Student: The target is an acyl-CoA thioester hydrolase from Opitutae: MIVSETKIRVRYAETDKMGIAYHANYFTWFEVARVNMLDELGASYRDLEAEGFLLPVLDCRAKFLRSAFFDDRLVVKTVMKDPPLARIELAYEVMRGEELICTGNTAHGFITQEGEISRPPPRFMTLIRQRFGKQD

The starting minibinder is: GRPVREARISFSRANLRFFLDREAGRIAEADRPLLERLRHLIETGGDPLEIMALFYKLAKRNGLPKEAPYRFDIR

Structure prediction before any mutation:
């Protein structure tokens, strides 16, 4: 599997007047983590888009176990368990120290900027498979 | 009270249809065939990824928000 970790510091703008993070912000944190993971793989969103591809979200889910508060120092652990076939599937764990705050899942498909469904680009898959080969 | 335990963001054909109907006047005449193809695909229950692909193309050409077809659910 491929694992990435992203540090998040909960901002004032992300919280209600009680200092509790709004639930919708977790999906923003997943996005930050996903972008970082792809950057680390050498398969950035920026590069995919320059090659004529987009990676739309098909589905995002989150389960909330504990509240996050203003100024909390969180780590989003992102996991790609298997190499993609038609789409990318990612799992997320949001940690505050040893405390699990939230779990989540996202799924993404590939399309071209010309408006057509696409398979994952060959260069993207080469980069992904190299990481699975090295981690075995 | 009512603690939020789960949330989901998912593709919504209904949200996209309402958005397209509301924004039809912003769509360039040259892109009307694309809009009609997209409407047809929505009405006939087409593949969500195909619908998204056509929508992203239409949105890019006409300055529409790409977030329009999604809905946020909390329970």
């Amino acid at each position: 599997m491929i694992v990435s970790e992203t540090k998040i510091r909960v901002r004032y703008a992300e919280t209600d007047k009680m200092g509790i993070a709004y639930h919708a912000n977790y999906f923003t944190w997943f996005e930050v983590a996903r972008v970082n993971m792809l950057d680390e793989l050498g398969a950035s969103y920026r590069d995919l888009e320059a090659e004529g591809f987009l990676l739309p979200v098909l589905d995002c889910r989150a389960k909330f176990l504990r509240s996050a508060f203003f100024d909390d120092r969180l780590v989003v652990k992102t996991v790609m368990k298997d190499p993609p076939l038609a789409r990318i599937e990612l799992a997320y764990e949001v940690m505050r120290g040893e405390e699990l705050i939230c779990t989540g899942n996202t799924a993404h498909g590939f399309i071209t900027q010309e408006g057509e469904i696409s398979r994952p680009p060959p260069r993207f898959m080469t980069l992904i498979r190299q990481r699975f080969g090295k981690q075995d | 009270g009512r603690p939020v335990r789960e949330a989901r963001i998912s593709f919504s054909r209904a949200n996209l249809r309402f958005f397209l109907d509301r924004e039809a006047g912003r769509i360039a005449e040259a892109d009307r065939p694309l809009l009609e193809r997209l409407r047809h695909l929505i009405e006939t229950g087409g593949d969500p990824l195909e619908i998204m692909a056509l929508f992203y193309k239409l949105a890019k050409r006409n300055g529409l928000p790409k977030e329009a077809p999604y809905r946020f659910d909390i329970r």

Where do they meet?

Tutor: The binder's first strand pairs with the target strand carrying Cys60, Ala62 and Phe64, beside target His23, Ala24 and Phe27. Its third helix covers target Leu58 and the loop from Gly109 to Ile117. All structures and binding effects here are computed, and only experiments could confirm them.

Student: Binder Ser10 grazes target Leu58 and Asp59, while Phe72 rests on target Ala24 and Phe27. Does binding get worse or better with Ser10 to Pro plus Phe72 to Leu?

Tutor: Worse, the prediction says. Pro10 makes no lasting contact, and Leu72 touches target Phe27, Val57 and Cys60. Proline may disturb the strand, or the aromatic ring may be missed.

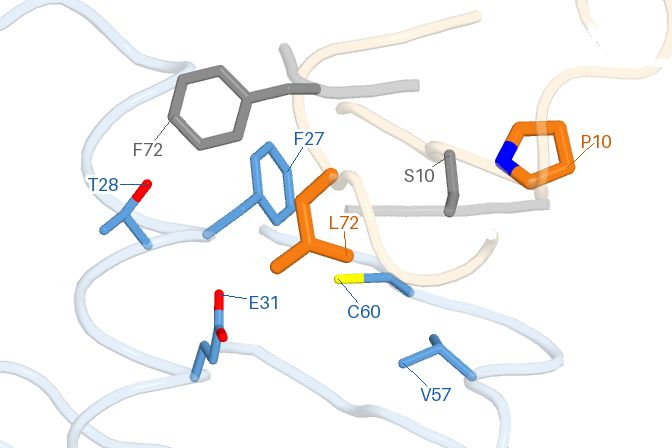
Ser10 to Pro and Phe72 to Leu near target Phe27, Val57 and Cys60, with the old binder overlaid on the new pose, old side chains gray, new ones orange and target residues blue. Each close-up shows one of several predicted models, with close polar atoms joined by dashes; only those that persist from model to model count as bonds in the text.

Student: Binder Arg8 forms a salt bridge with target Asp59 and lies against target Arg61. Leu49 contacts target Leu58, Gly109, Ile111 and Ile117. Should we expect improvement from Arg8 to Tyr with Leu49 to Ala?

Tutor: No, expect a steep decline, with no reliable pose. Losing a charge pair and a hydrophobic anchor together may be too much.

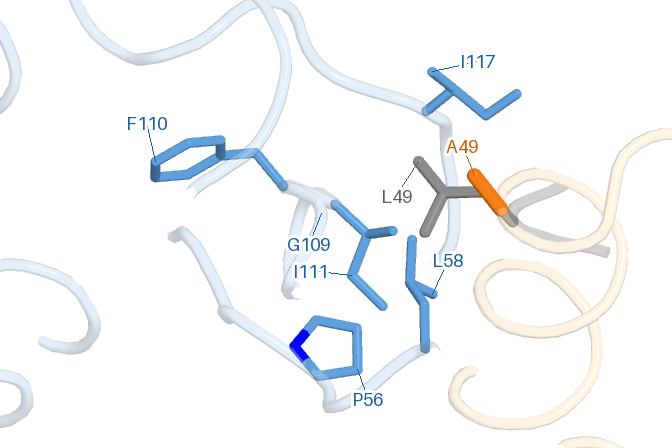
Leu49 to Ala amid target Leu58, Ile111 and Ile117.

Student: Binder Ile9 touches target Phe27 and pairs its backbone with target Cys60. Would Ile9 to Val make a poorer binder?

Tutor: No, it is predicted to be about as good. Valine keeps both interactions and also packs against Cys60. Being beta-branched too, it probably suits the strand.

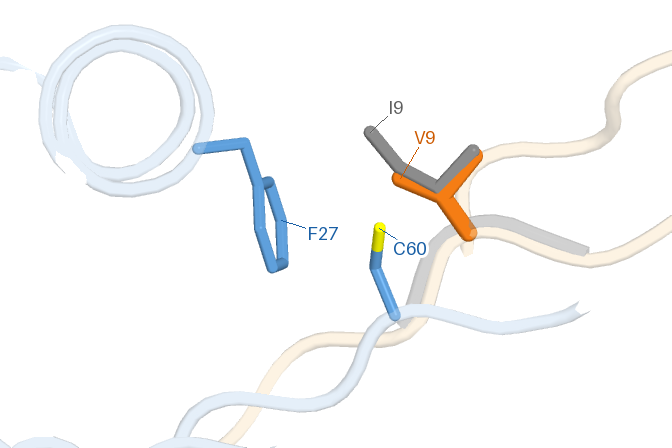
Ile9 to Val beside target Phe27 and Cys60.

Student: Binder Ile74 has no lasting target contact. How does Ile74 to Leu fare against the template, our best design so far?

Tutor: About equally, as modelled. Leucine reaches target His23, but that contact seems to add little.

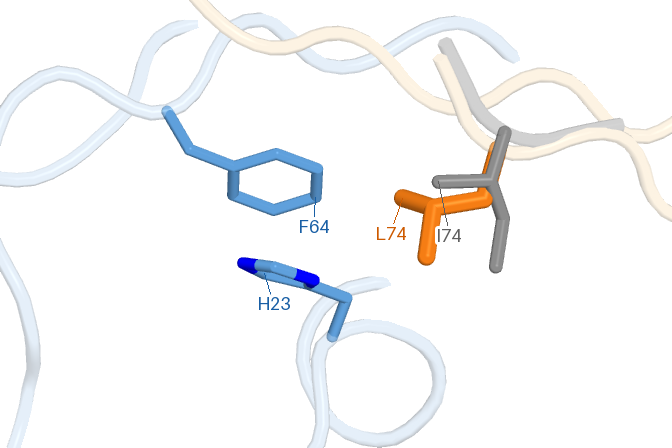
Ile74 to Leu near target His23 and Phe64.

Student: Back to binder Phe72, on target Ala24 and Phe27. Is Phe72 to Tyr worse or better?

Tutor: Better, by prediction, so this mutant becomes the template. The ring stays on Phe27, but the hydroxyl shows no hydrogen bond to the target, leaving the gain unexplained.

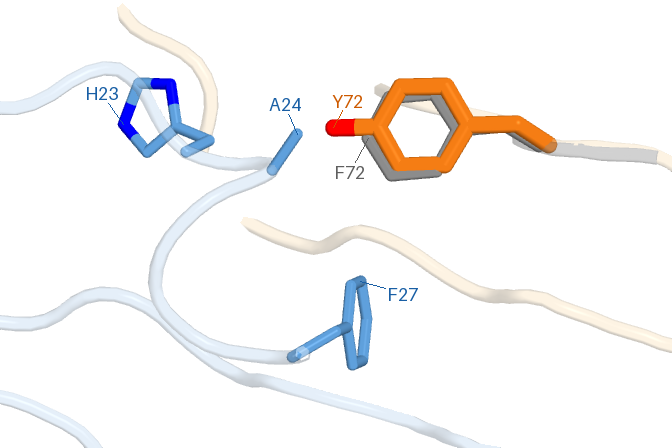
Phe72 to Tyr beside target His23, Ala24 and Phe27.

Student: Binder Val4 sits in a loop against target His23 and Phe64. Should Val4 to Pro improve things?

Tutor: No, expect no meaningful change. Proline touches the same residues, and the loop apparently accommodates its rigid backbone.

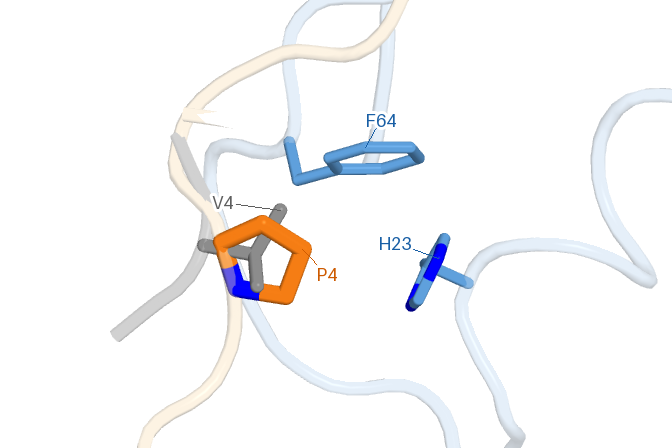
Val4 to Pro against target His23 and Phe64.

Student: Binder Glu50 leans on target Ile117. Suppose we make Glu50 to Asn. Is binding poorer?

Tutor: No, predicted binding holds about level. Asparagine still touches Ile117, so the charge seems dispensable.

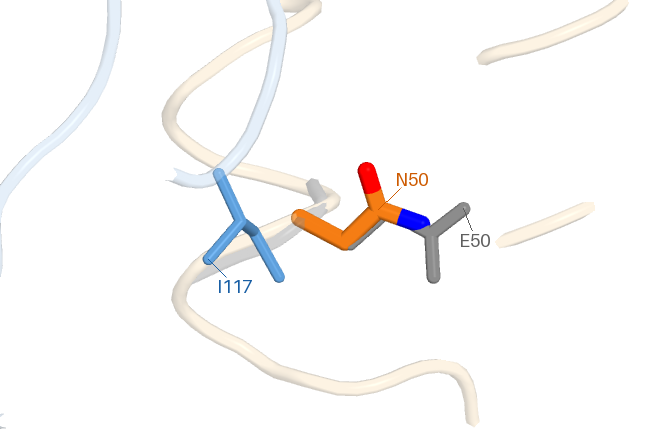
Glu50 to Asn next to target Ile117.

Student: How does Arg8 to Phe fare, where the binder's arginine pairs with target Asp59 and lies along target Arg61?

Tutor: Worse, in the model. The ring stays against Arg61, but the salt bridge goes, and binder Val4 loses target His23 and Phe64. Pairing with Asp59 seems worth the nearby like charge.

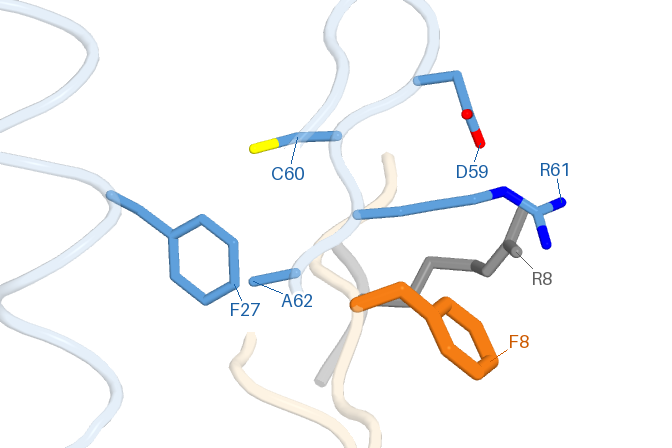
Arg8 to Phe near target Asp59 and Arg61.

Student: Binder Ala7 nestles against target Phe27 and Phe64 and pairs its backbone with target Ala62. Ile9 meets target Phe27 and Cys60. Is Ala7 to Asp with Ile9 to Val worse or better?

Tutor: Far worse, by prediction. The pose shifts and neither position keeps a stable contact. Val9 alone is tolerated in the starting design, which points to aspartate, a charge ill suited to aromatic surroundings.

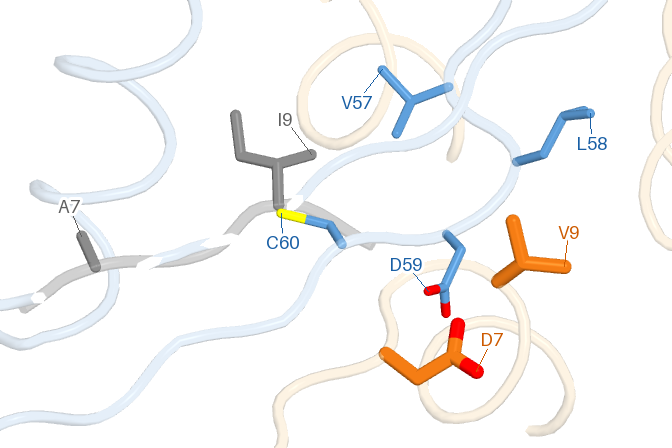
Ala7 to Asp and Ile9 to Val, with the old binder overlaid on the new pose and target Val57 through Cys60 drawn.

Student: Binder Lys57 lies on target Glu114 and Gly115, hydrogen bonding to the Glu114 backbone. Should Lys57 to Arg help, together with Arg8 to Ala at the salt bridge to target Asp59?

Tutor: No, expect a decline. Arg57 keeps the hydrogen bond but leaves Gly115, and Ala8 cannot pair with Asp59. The missing bridge fits the Phe8 result, though either change could contribute.

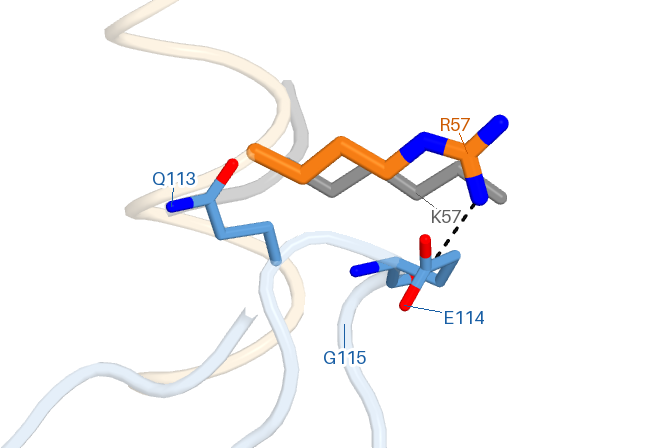
Lys57 to Arg beside target Gln113, Glu114 and Gly115.

Student: Binder Leu54 only brushes target Gly115, and Ala7 sits against target Phe27 and Phe64. Would Ala7 to Asp with Leu54 to His make a poorer binder?

Tutor: Yes, a much poorer one is predicted. His54 remains marginal. Asp7 keeps Phe64 and the backbone bond to target Ala62 but loses Phe27. Aspartate is again the likelier cause, though it never appears alone.

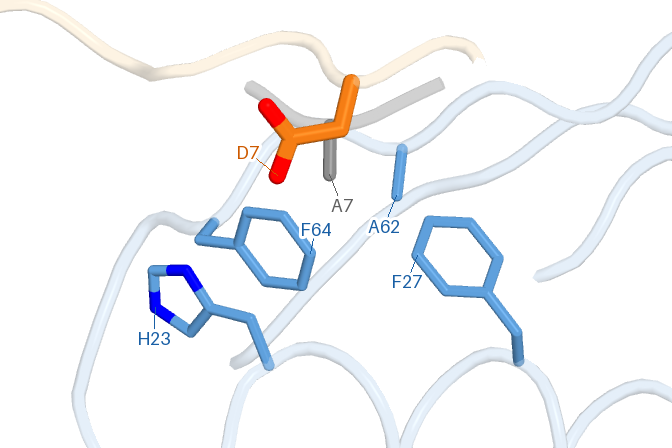
Ala7 to Asp near target Phe27, Ala62 and Phe64.

Student: Binder Ala53 fits against target Ile111, Gly115 and Glu116. How does Ala53 to Tyr fare, combined with Ala7 to Trp by target Phe27 and Phe64?

Tutor: Far worse in the prediction, which finds no trustworthy pose. Large rings probably overfill one or both alanine sites.

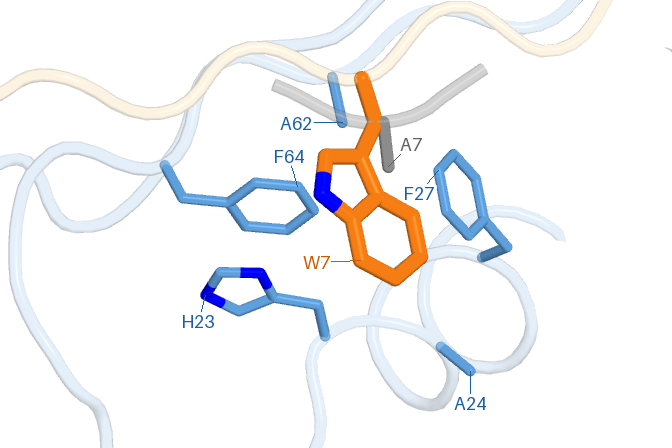
Ala7 to Trp among target His23, Phe27 and Phe64.

Student: Binder Lys60 hydrogen bonds to target Gln113. Is Lys60 to Asn worse or better?

Tutor: Most likely neither, as computed. The shorter side chain loses that bond, which apparently contributes little.

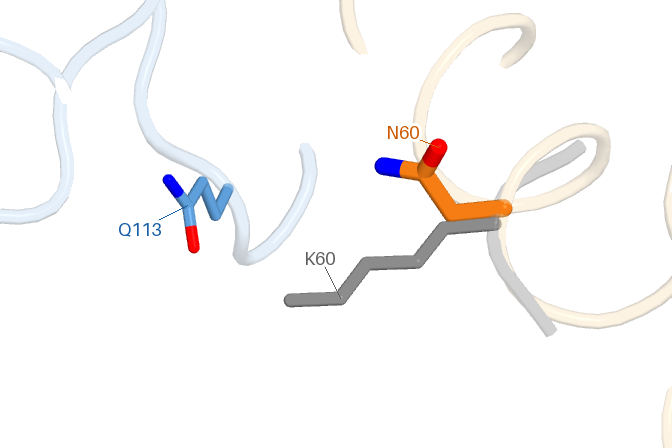
Lys60 to Asn near target Gln113.

Student: Should we expect improvement from Ala53 to His alone, where the binder meets target Ile111, Gly115 and Glu116?

Tutor: No, expect a large decline. Histidine gains hydrogen bonds to the backbone of target Gln113 and Gly115, but binder Lys57 loses its hold on target Glu114. The extra bulk probably spoils how the helix sits, despite the new bonds.

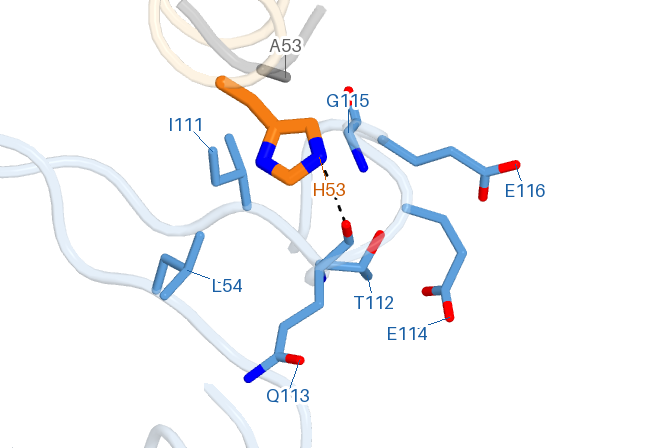
Ala53 to His beside target Ile111 through Glu116.

Student: Suppose that same alanine's change is Ala53 to Leu. Is the binder poorer?

Tutor: Yes, far poorer by prediction. Leucine keeps target Ile111 and Gly115 but loses Glu116, and binder Tyr56 comes off Ile111. Since polar and nonpolar replacements both suffer, size is the likely problem.

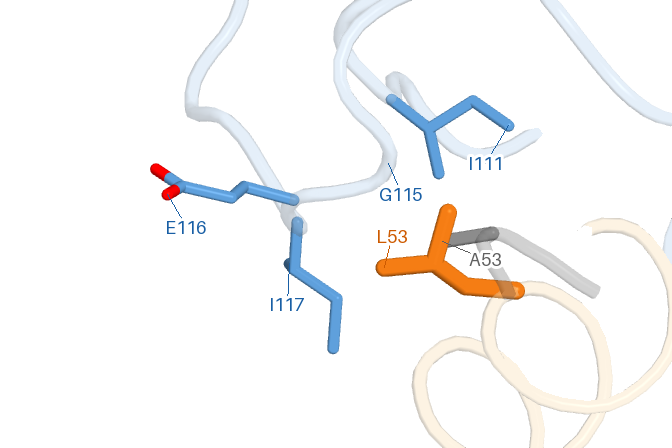
Ala53 to Leu near target Ile111, Gly115 and Glu116.

Student: How does Ile9 to Met fare, at the binder's contact with target Phe27 and Cys60?

Tutor: Worse, as modelled. Methionine touches both and keeps the backbone bond, so contacts offer no explanation. Perhaps its flexible chain supports the strand less well than beta-branched isoleucine or valine.

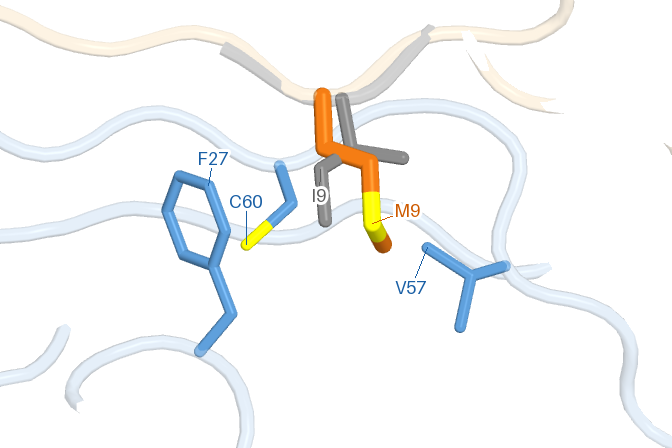
Ile9 to Met beside target Phe27, Val57 and Cys60.

Student: Binder Asn62 makes no lasting target contact. Is Asn62 to His worse or better?

Tutor: Neither, the prediction suggests. Histidine makes none either, which probably explains the indifference.

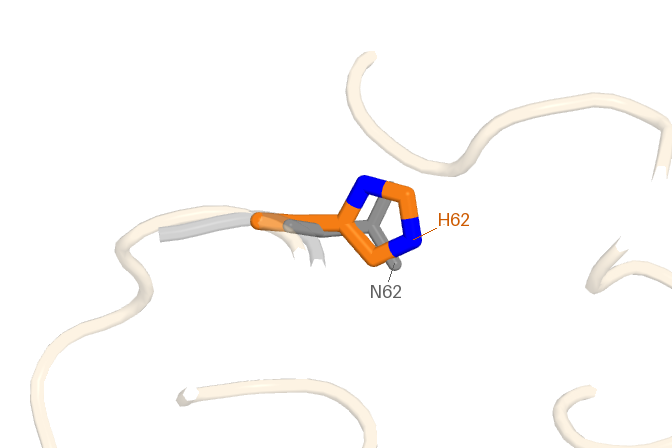
Asn62 to His, with no target residue close enough to draw.

Student: In the template, binder Met52 touches target Pro56 and Leu58, while Lys57 lies on target Glu114 and Gly115 with its hydrogen bond. Should Met52 to Ile with Lys57 to Tyr improve binding?

Tutor: Yes, improvement is expected, and both changes enter the template. Ile52 keeps only Pro56. Tyr57 gives up the hydrogen bond but still covers Glu114 and Gly115. A flat ring may suit that loop, since glycine leaves the backbone exposed, but neither change can be credited separately.

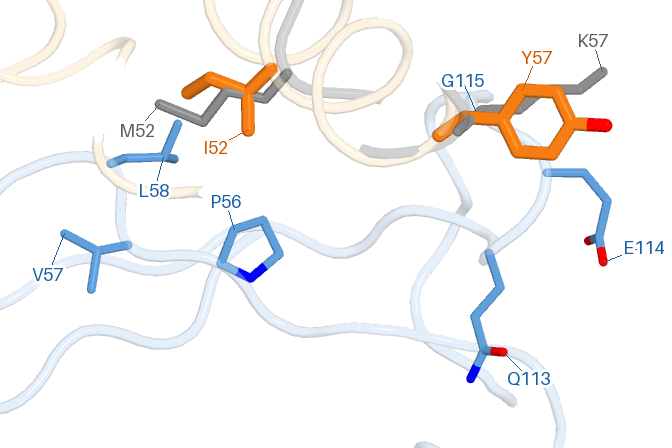
Met52 to Ile and Lys57 to Tyr near target Pro56, Leu58, Glu114 and Gly115.

Student: Binder Tyr57 covers target Glu114 and Gly115, and Tyr72 now touches target Ala24 and Phe27. Would Tyr57 to Phe with Tyr72 to Phe make a poorer binder?

Tutor: No, it is predicted to be about as good, and the template stays. Both rings keep their contacts. Neither hydroxyl looks essential here, despite the earlier gain with Tyr72.

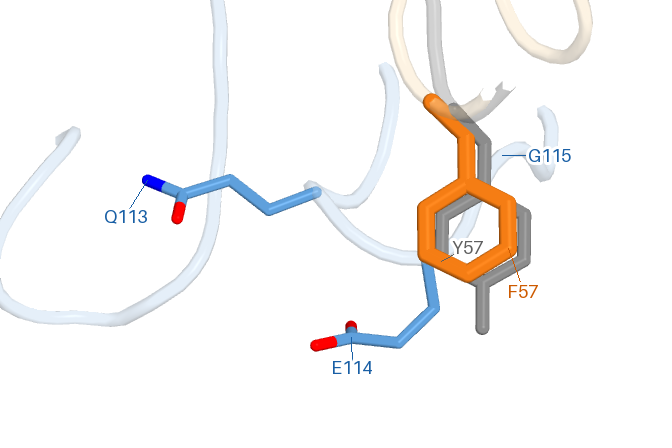
Tyr57 to Phe beside target Gln113, Glu114 and Gly115.

Student: Which design comes out best overall?

Tutor: The one carrying Phe72 to Tyr, Met52 to Ile and Lys57 to Tyr. It is predicted to bind far better than the start, with a confidently modelled interface.

Its sequence is: GRPVREARISFSRANLRFFLDREAGRIAEADRPLLERLRHLIETGGDPLEIIALFYYLAKRNGLPKEAPYRYDIR

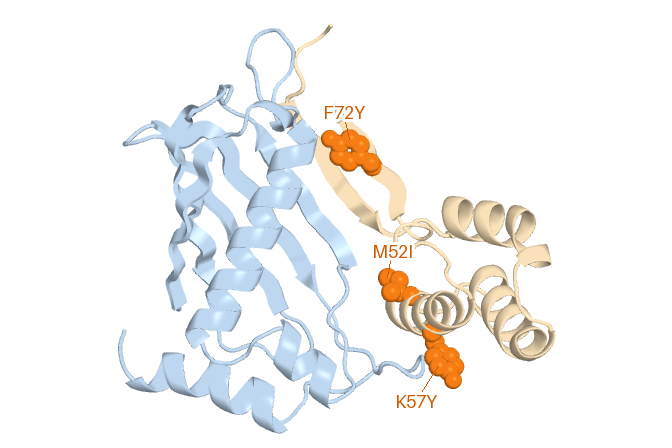
The whole final complex, with the target pale blue, the binder pale orange and the changed side chains as orange spheres.

Student: So what does this target want from a binder?

Tutor: The predictions favor a strand paired with target Cys60, Ala62 and Phe64. Along it, they favor a small nonpolar residue at binder position 7, arginine at 8 for target Asp59, and isoleucine or valine at 9. An aromatic ring at binder 72 joins these in covering target Phe27.

On the helix, they favor alanine at 53, tight against the target loop, and isoleucine at 52 together with an aromatic at 57. Binder Leu49 looks worth keeping for target Leu58, Ile111 and Ile117, though it is never changed alone. Binder positions 4, 50, 60, 62 and 74 tolerate the changes tried.

The predictions argue against bulk at 53, methionine at 9, losing the salt bridge at 8, and probably charge or bulk at 7.